Designing a minibinder for Virgibacillus ubiquitin

This site on ubiquitin from Virgibacillus poses a mixed chemical problem: a strand offers backbone hydrogen bonds, a tryptophan and aliphatic side chains offer nonpolar surface, and charged residues lie alongside. Every structure and binding outcome here is computed by a model that assesses predicted interfaces, not measured.

Target sequence: MYIHVTVNIERYHQENIELRLSDQFMIKQLIDITWQAKQIEGKPREGHWIRVKNKERVYNGGLTLQACGITTGDCIEIL

Starting binder, 73 residues: NVPGYKTLDVVVPRGAVESAVTFLIEELAPDLSRRRQRRIARAARRKLYRSARRSDTATVFVANWQVHVEERN

The predicted pose of the binder on its target:
Amino acid sequence: MYIHVTVNIERYHQENIELRLSDQFMIKQLIDITWQAKQIEGKPREGHWIRVKNKERVYNGGLTLQACGITTGDCIEIL
Amino acid sequence: NVPGYKTLDVVVPRGAVESAVTFLIEELAPDLSRRRQRRIARAARRKLYRSARRSDTATVFVANWQVHVEERN
């Protein structure tokens, strides 16, 4: 299923972006897309950790968006 | 109960133990001495690898510089 999410990249001094992608993507893939789209220097943090702002839980990049219950309207903070 | 100590609920799949240990130290204990960080990391590693033998994922939190692992499902 395609979902629309906000990606918070404030830790890397970038403005939020919005992505539309399949919820079958891994979190790592979402982060890689973000790095490329914003041309962020360096590599993402090992483990590709994110926090879903309204759920107060941290997820590993090897999990899919669907497995984490991430859906349209969620805000994902890249840690 | 200790006011102001940090907690973090982290979902750790079986293959992510080492990166989780690093992440926990960097997020919760960056200012501790290297000796104390190594002690916390050793405890976290031990508990997470033990959990990985029984579950596909674990939930980890650190409170008062102690590592707690919950196994659900």

Initially, the binder's first strand pairs with the target's backbone at V58, and its first helix lies across target W49. Each candidate makes changes to the running best, beginning with this design.

1. Do V10I and E27S make the binder stick better? Result: No, predicted binding is far worse. Binder V10, on the first strand, rests against target W49 and V58, while E27, on the first helix, forms salt bridges with target R11 and R45. Isoleucine adds bulk and serine removes the charge. Either could hurt, but the candidate has no reliable pose to inspect.

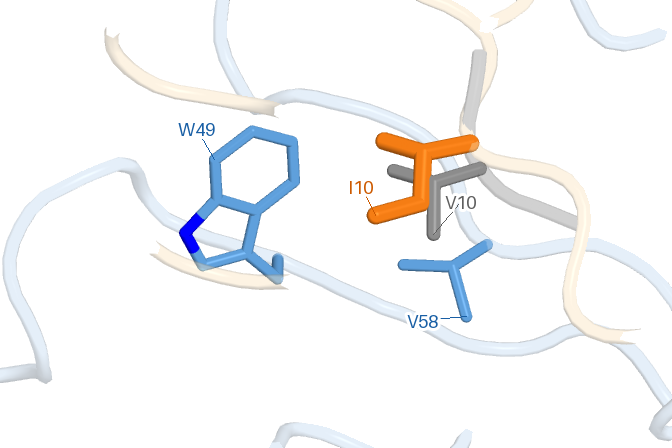
V10I beside target W49 and V58, with the old side chain gray, the new one orange and target residues blue. Throughout, dashed lines are the polar contacts of just the one model drawn; the description keeps to bonds found in a majority of the models.

2. Would the F23W, E27K candidate be expected to bind less well than the running best? Result: Yes, it is expected to bind less well. Binder F23, on the first helix, contacts target R45, W49, V58 and L79. Tryptophan may crowd that patch, and lysine may repel the arginines that E27 attracts, although the new placement is uncertain.

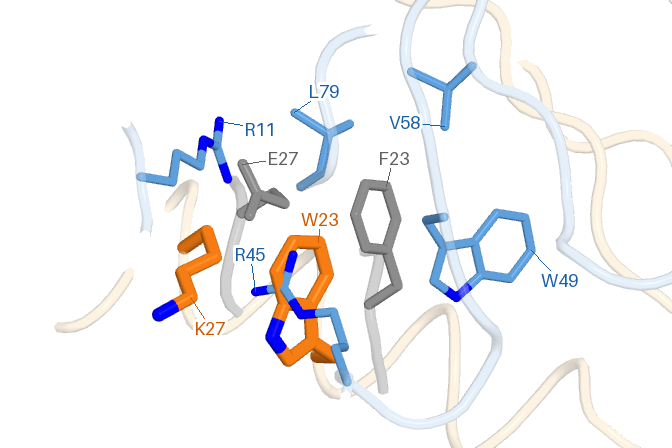
F23W and E27K, laid onto the earlier pose, with target R11, R45, W49, V58 and L79.

3. What happens to binding with D9K, P13E and A20N? Result: It is predicted to fall sharply. In the running best, D9 pairs with target V58 through the backbone, P13 meets target N60 and L63, and A20 touches target W49. No dependable complex emerges; reversing a charge and making nonpolar contacts polar are both plausible costs.

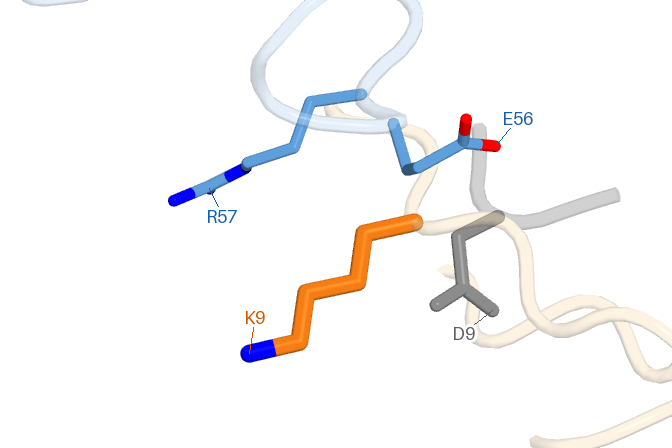
D9K near target E56 and R57.

4. What is the binding outcome of V10M, A16G and A20S? Result: A large predicted reduction. Binder V10 and A20 both lie against target W49, and loop residue A16 touches target N60. A longer side chain or a hydroxyl may fit poorly by the tryptophan, and glycine may loosen the loop, but the model cannot place this candidate reliably.

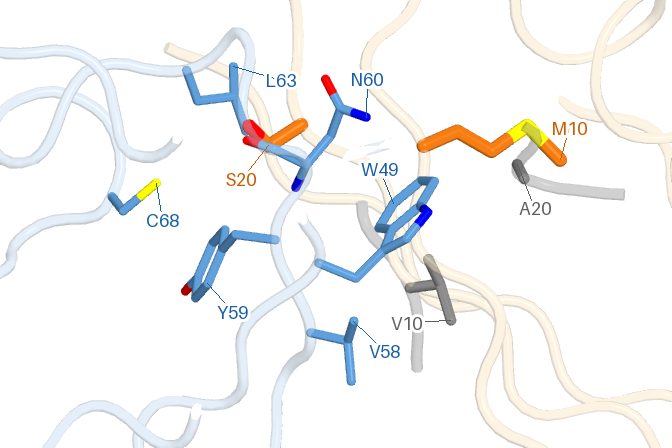
V10M and A20S, laid onto the earlier pose, with target residues including W49, V58 and N60.

5. Does the A16S, F23L candidate bind better or worse than the running best? Result: It is predicted to bind far better, and both changes carry forward. Binder S16 loses alanine's contact with target N60, and L23 reaches only target W49. Elsewhere, binder D9 and V11 gain backbone hydrogen bonds to target E56 and N60 respectively, and V12 meets target W49 as A20 leaves it. Longer strand pairing may explain the gain, but neither change is isolated.

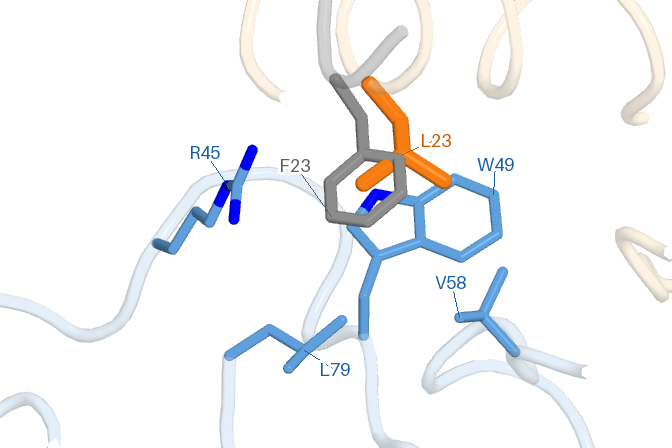
F23L with target R45, W49, V58 and L79.

6. Should S19T with E70A be considered a downgrade? Result: Yes, a large predicted downgrade. Binder S19, on the first helix, only grazes target W49 and N60, while E70, on the third strand, forms a salt bridge with target R57. Alanine cannot keep that bridge, and branched threonine is less suited to helices. The new arrangement is unresolved.

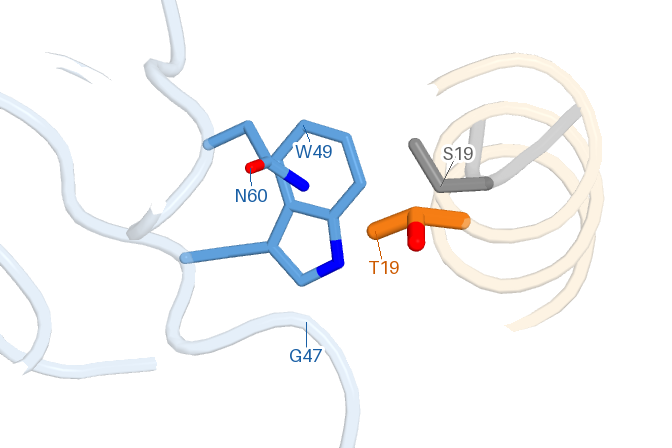
S19T, laid onto the earlier pose, with target G47, W49 and N60.

7. Do D9E and E27N improve the binder's grip? Result: No, modelled binding is much worse. Besides its backbone pairing, binder D9 now has a salt bridge to target R57. Glutamate pushes that charge farther out, while neutral asparagine cannot replace E27's bridges to target R11 and R45. Without a trustworthy pose, both remain suspects.

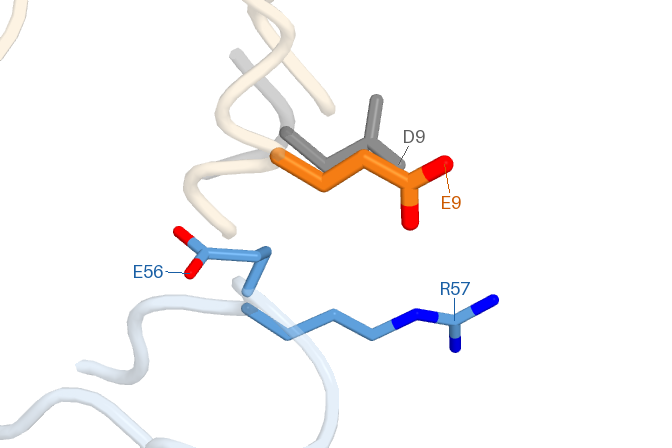
D9E beside target E56 and R57.

8. Would the L8W, D9H candidate be expected to bind less well than the running best? Result: Yes, predicted binding is much weaker. On the binder's first strand, position 8 shifts from target E56 to V58 and L79. H9 loses the salt bridge to target R57 and the backbone bond to target E56. Binder E26 and E27 also lose bridges to target R45 and R11 respectively, suggesting that the disturbance spreads to the helix.

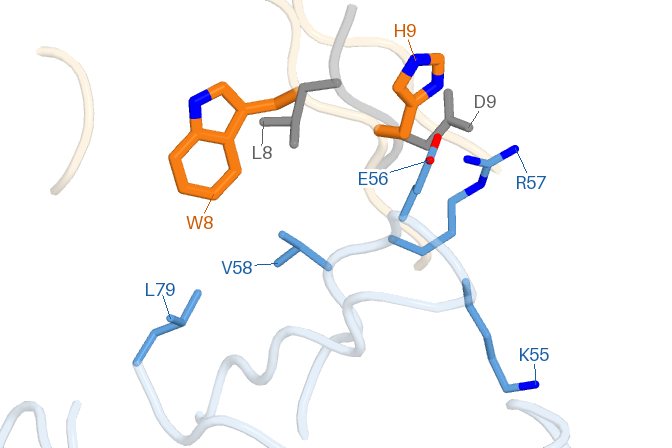
L8W and D9H with target K55, E56, R57, V58 and L79.

9. What happens to binding in the E26D, R72Q candidate? Result: It is expected to drop steeply. Binder D26 keeps the salt bridge to target R45. On the third strand, R72 touches target A67 and hydrogen-bonds to its backbone, whereas the shorter Q72 makes no lasting contact. Backbone pairing with target E56 and N60 also disappears. These losses may outweigh any relief of repulsion between binder R72 and target R57.

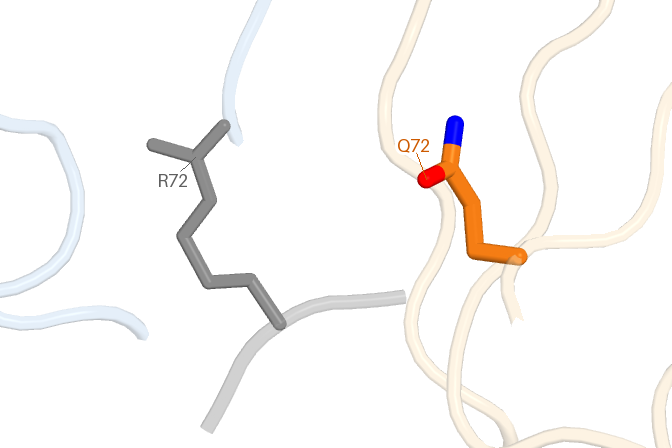
R72Q, with the old binder laid onto the new pose and no target residue close enough to draw.

10. What is the outcome of E26G with R72A? Result: A large reduction in computed binding. Glycine cannot form a salt bridge with target R45 and tends to destabilize helices; alanine lacks the side chain that hydrogen-bonds to target A67. Either loss could matter, and no convincing bound arrangement is found.

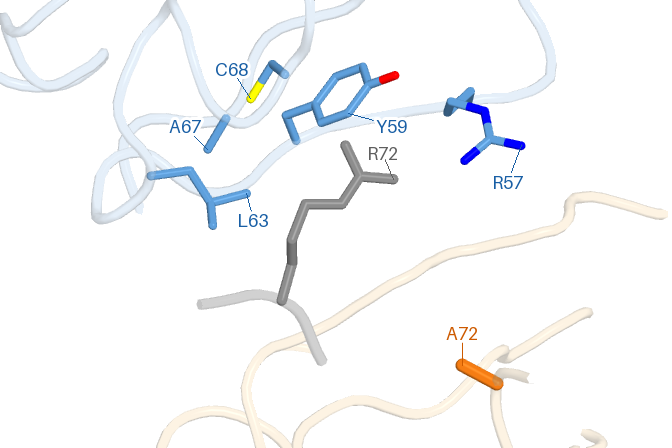
R72A, laid onto the earlier pose, with target R57, Y59, L63, A67 and C68.

11. Is binding better or worse with V10S and R72H? Result: Far worse, the model predicts. Serine puts a small polar group where binder V10 covers target W49 and V58, and histidine lacks arginine's reach toward target A67. These are inferences from the old contacts, since the new ones are uncertain.

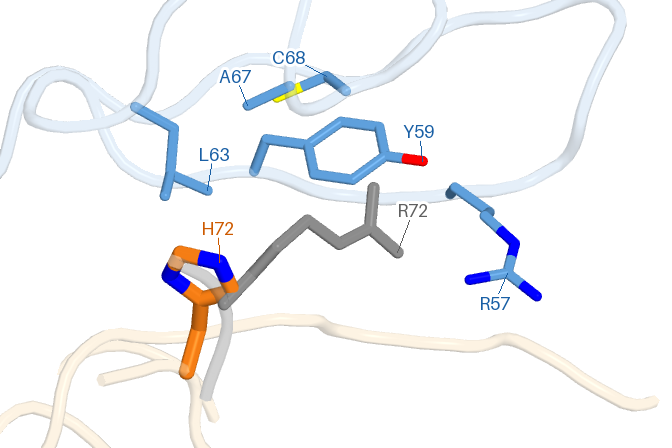
R72H with target R57, Y59, L63, A67 and C68.

12. Is the L23F, R36E, H68N candidate a downgrade? Result: No, it is a predicted upgrade and becomes the running best. Restored binder F23 spans target R45, W49, V58 and L79, where leucine reaches only W49, and binder W65 gains contact with target E56. Positions 36 (second helix) and 68 (third strand) have no persistent target contact before or after. The ring's broader coverage plausibly helps, but here and in candidate 5, accompanying changes prevent a clean comparison with leucine.

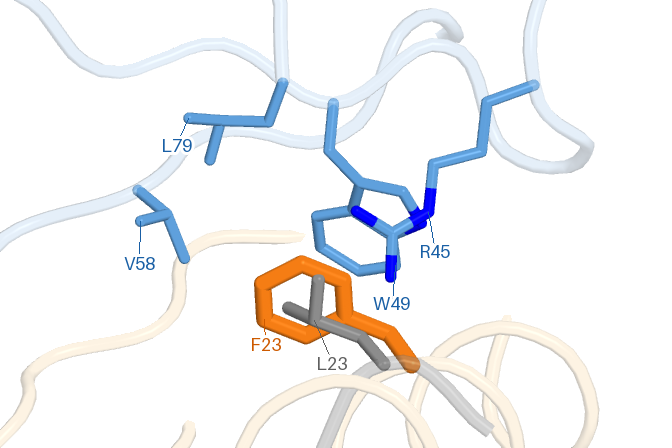
L23F with target R45, W49, V58 and L79.

13. Do D9E, E27I and E70Q make the binder hold more tightly? Result: No, predicted binding is far weaker. Binder D9 and E70 form salt bridges with target R57, as E27 does with target R11 and R45. Lengthening one acid and neutralizing the others probably spoils this charge matching, though the model settles on no clear pose.

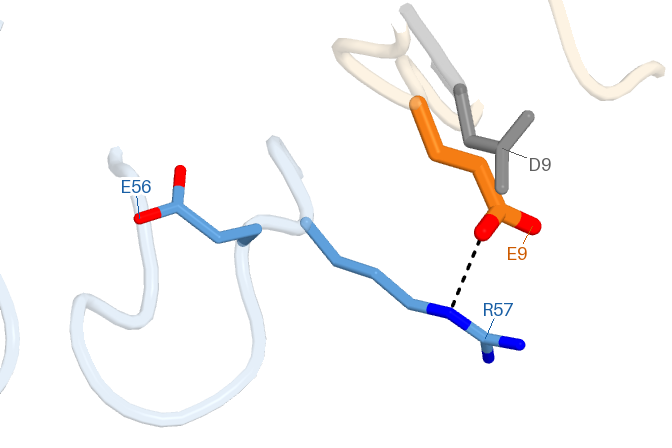
D9E near target E56 and R57.

14. Would one expect L8Y, F23Y and N73I to weaken binding? Result: Yes, a large loss is expected. Binder position 8 moves from target E56 to V58, Y23 loses target R45, and the terminal residue gives up a faint contact with target A67. Binder D9 loses its links to target E56 and R57. As in candidate 8, an aromatic residue at position 8 may disturb the strand.

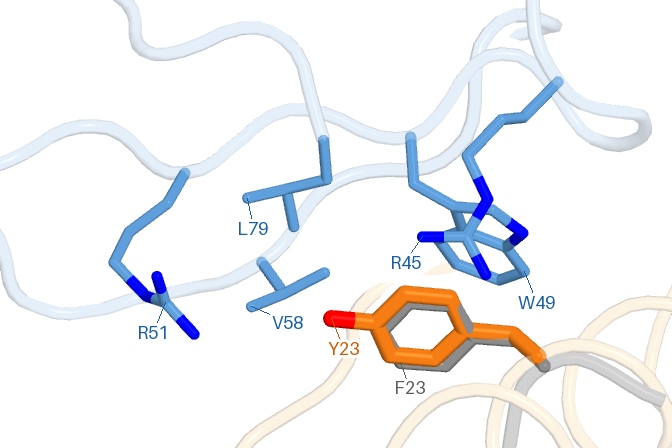
F23Y with target R45, W49, R51, V58 and L79.

15. What becomes of binding with L8F, F23V and E27D? Result: It is predicted to fall a long way. The binder gains a ring near target E56, loses one over target W49, and shortens the acid facing target R11 and R45. Each could impair the fit, but the complex is too uncertain to say which does.

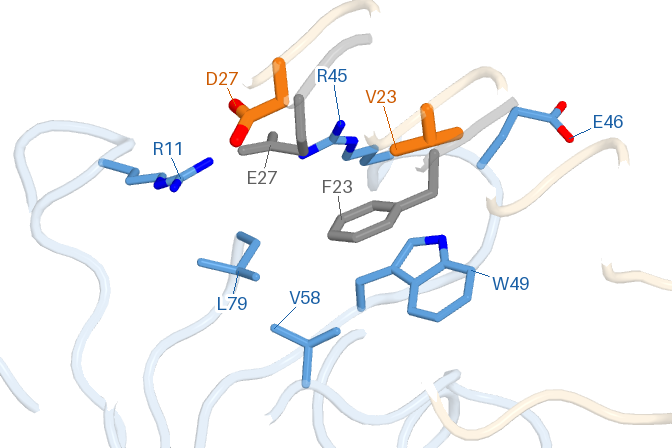
F23V and E27D, laid onto the earlier pose, with target R11, R45, E46, W49, V58 and L79.

16. What is the binding outcome of A44L with E71F? Result: A predicted improvement, and both changes are kept. Neither binder position, on the second helix and third strand respectively, steadily touches the target before or after. Binder S19 gains a hydrogen bond to target E46, A20 meets target W49, and R72 meets target L63, while L8 and D9 lose target E56. The effect seems indirect, and the contacts do not explain how it arises.

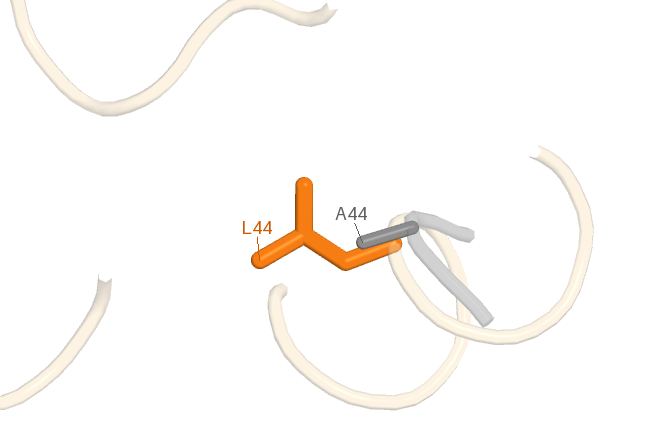
A44L, with no target residue close enough to draw.

17. Does the V12T, F23M candidate bind better or worse? Result: Neither; predicted binding is about the same, and the running best stays. Binder T12, on the first strand, keeps valine's contact with target W49 but loses N60. M23 keeps target W49 and V58 but loses R45 and L79. Renewed contacts from binder L8 and D9 to target E56 may offset these losses.

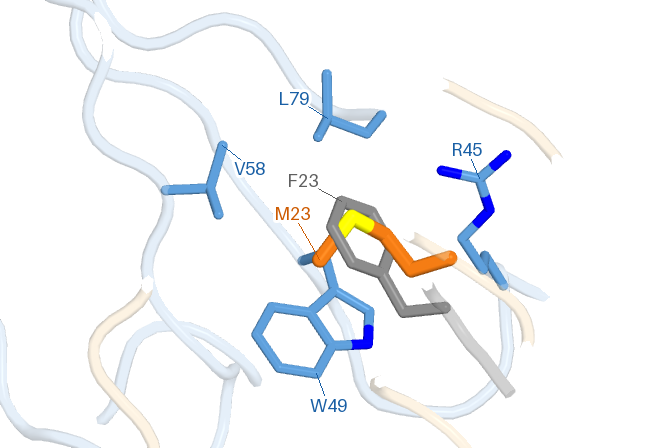
F23M with target R45, W49, V58 and L79.

18. Should A20M with F23V count as a downgrade? Result: Yes, a large one in modelled binding. Both binder positions still touch target W49, but V23 misses target V58 and L79, and binder S19 loses its bond to target E46. Short, branched valine may suit this helix position poorly, or methionine may crowd alanine's space.

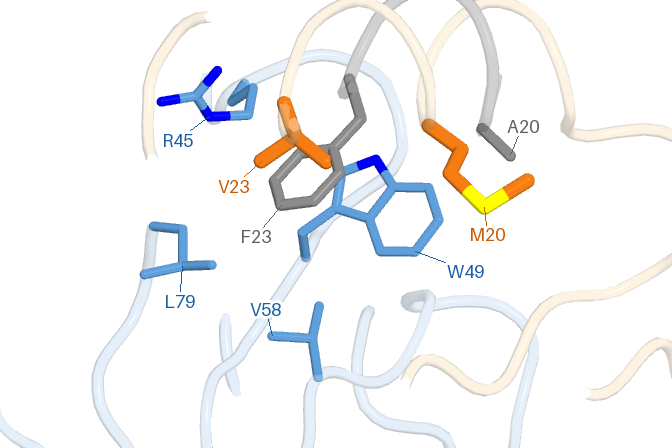
F23V and A20M with target R45, W49, V58 and L79.

The overall best is candidate 16, which differs from the start by A16S, R36E, A44L, H68N and E71F. Its interface is confidently modelled, and it is predicted to bind far better than the starting design.

Final sequence: NVPGYKTLDVVVPRGSVESAVTFLIEELAPDLSRREQRRIARALRRKLYRSARRSDTATVFVANWQVNVEFRN

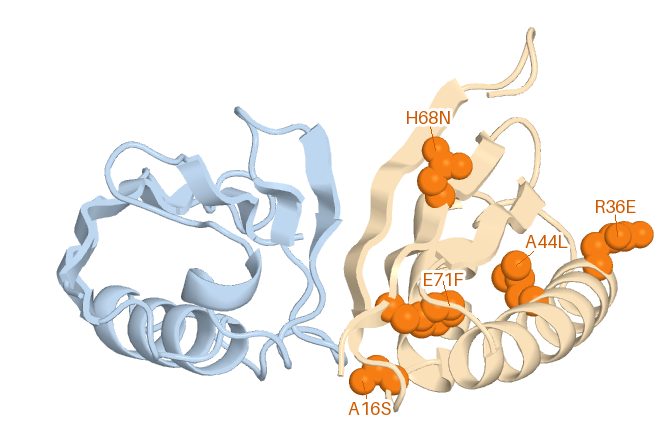
The final complex, with the target pale blue, the binder pale orange and side chains that differ from the start as orange spheres.

The predictions favor a binder strand whose positions 9 and 11 pair with the target backbone at V58 and N60, with compact nonpolar residues at 10 to 13 covering target W49, V58 and L63. On the binder's helix, they favor small residues at 19 and 20 and a hydrophobic one at 23: phenylalanine covers the patch broadly, though leucine and methionine also appear in competitive designs. Binder acids D9, E26, E27 and E70 complement target R11, R45 and R57, while binder R72 reaches the backbone of target A67.

The predictions disfavor aromatic residues at binder position 8, replacing V10 or R72, enlarging A20, valine at 23, and neutralizing or resizing those acids. Every candidate combines changes, so these preferences are inferred from patterns. Positions outside the interface also deserve attention, since none of the retained changes makes a steady target contact itself.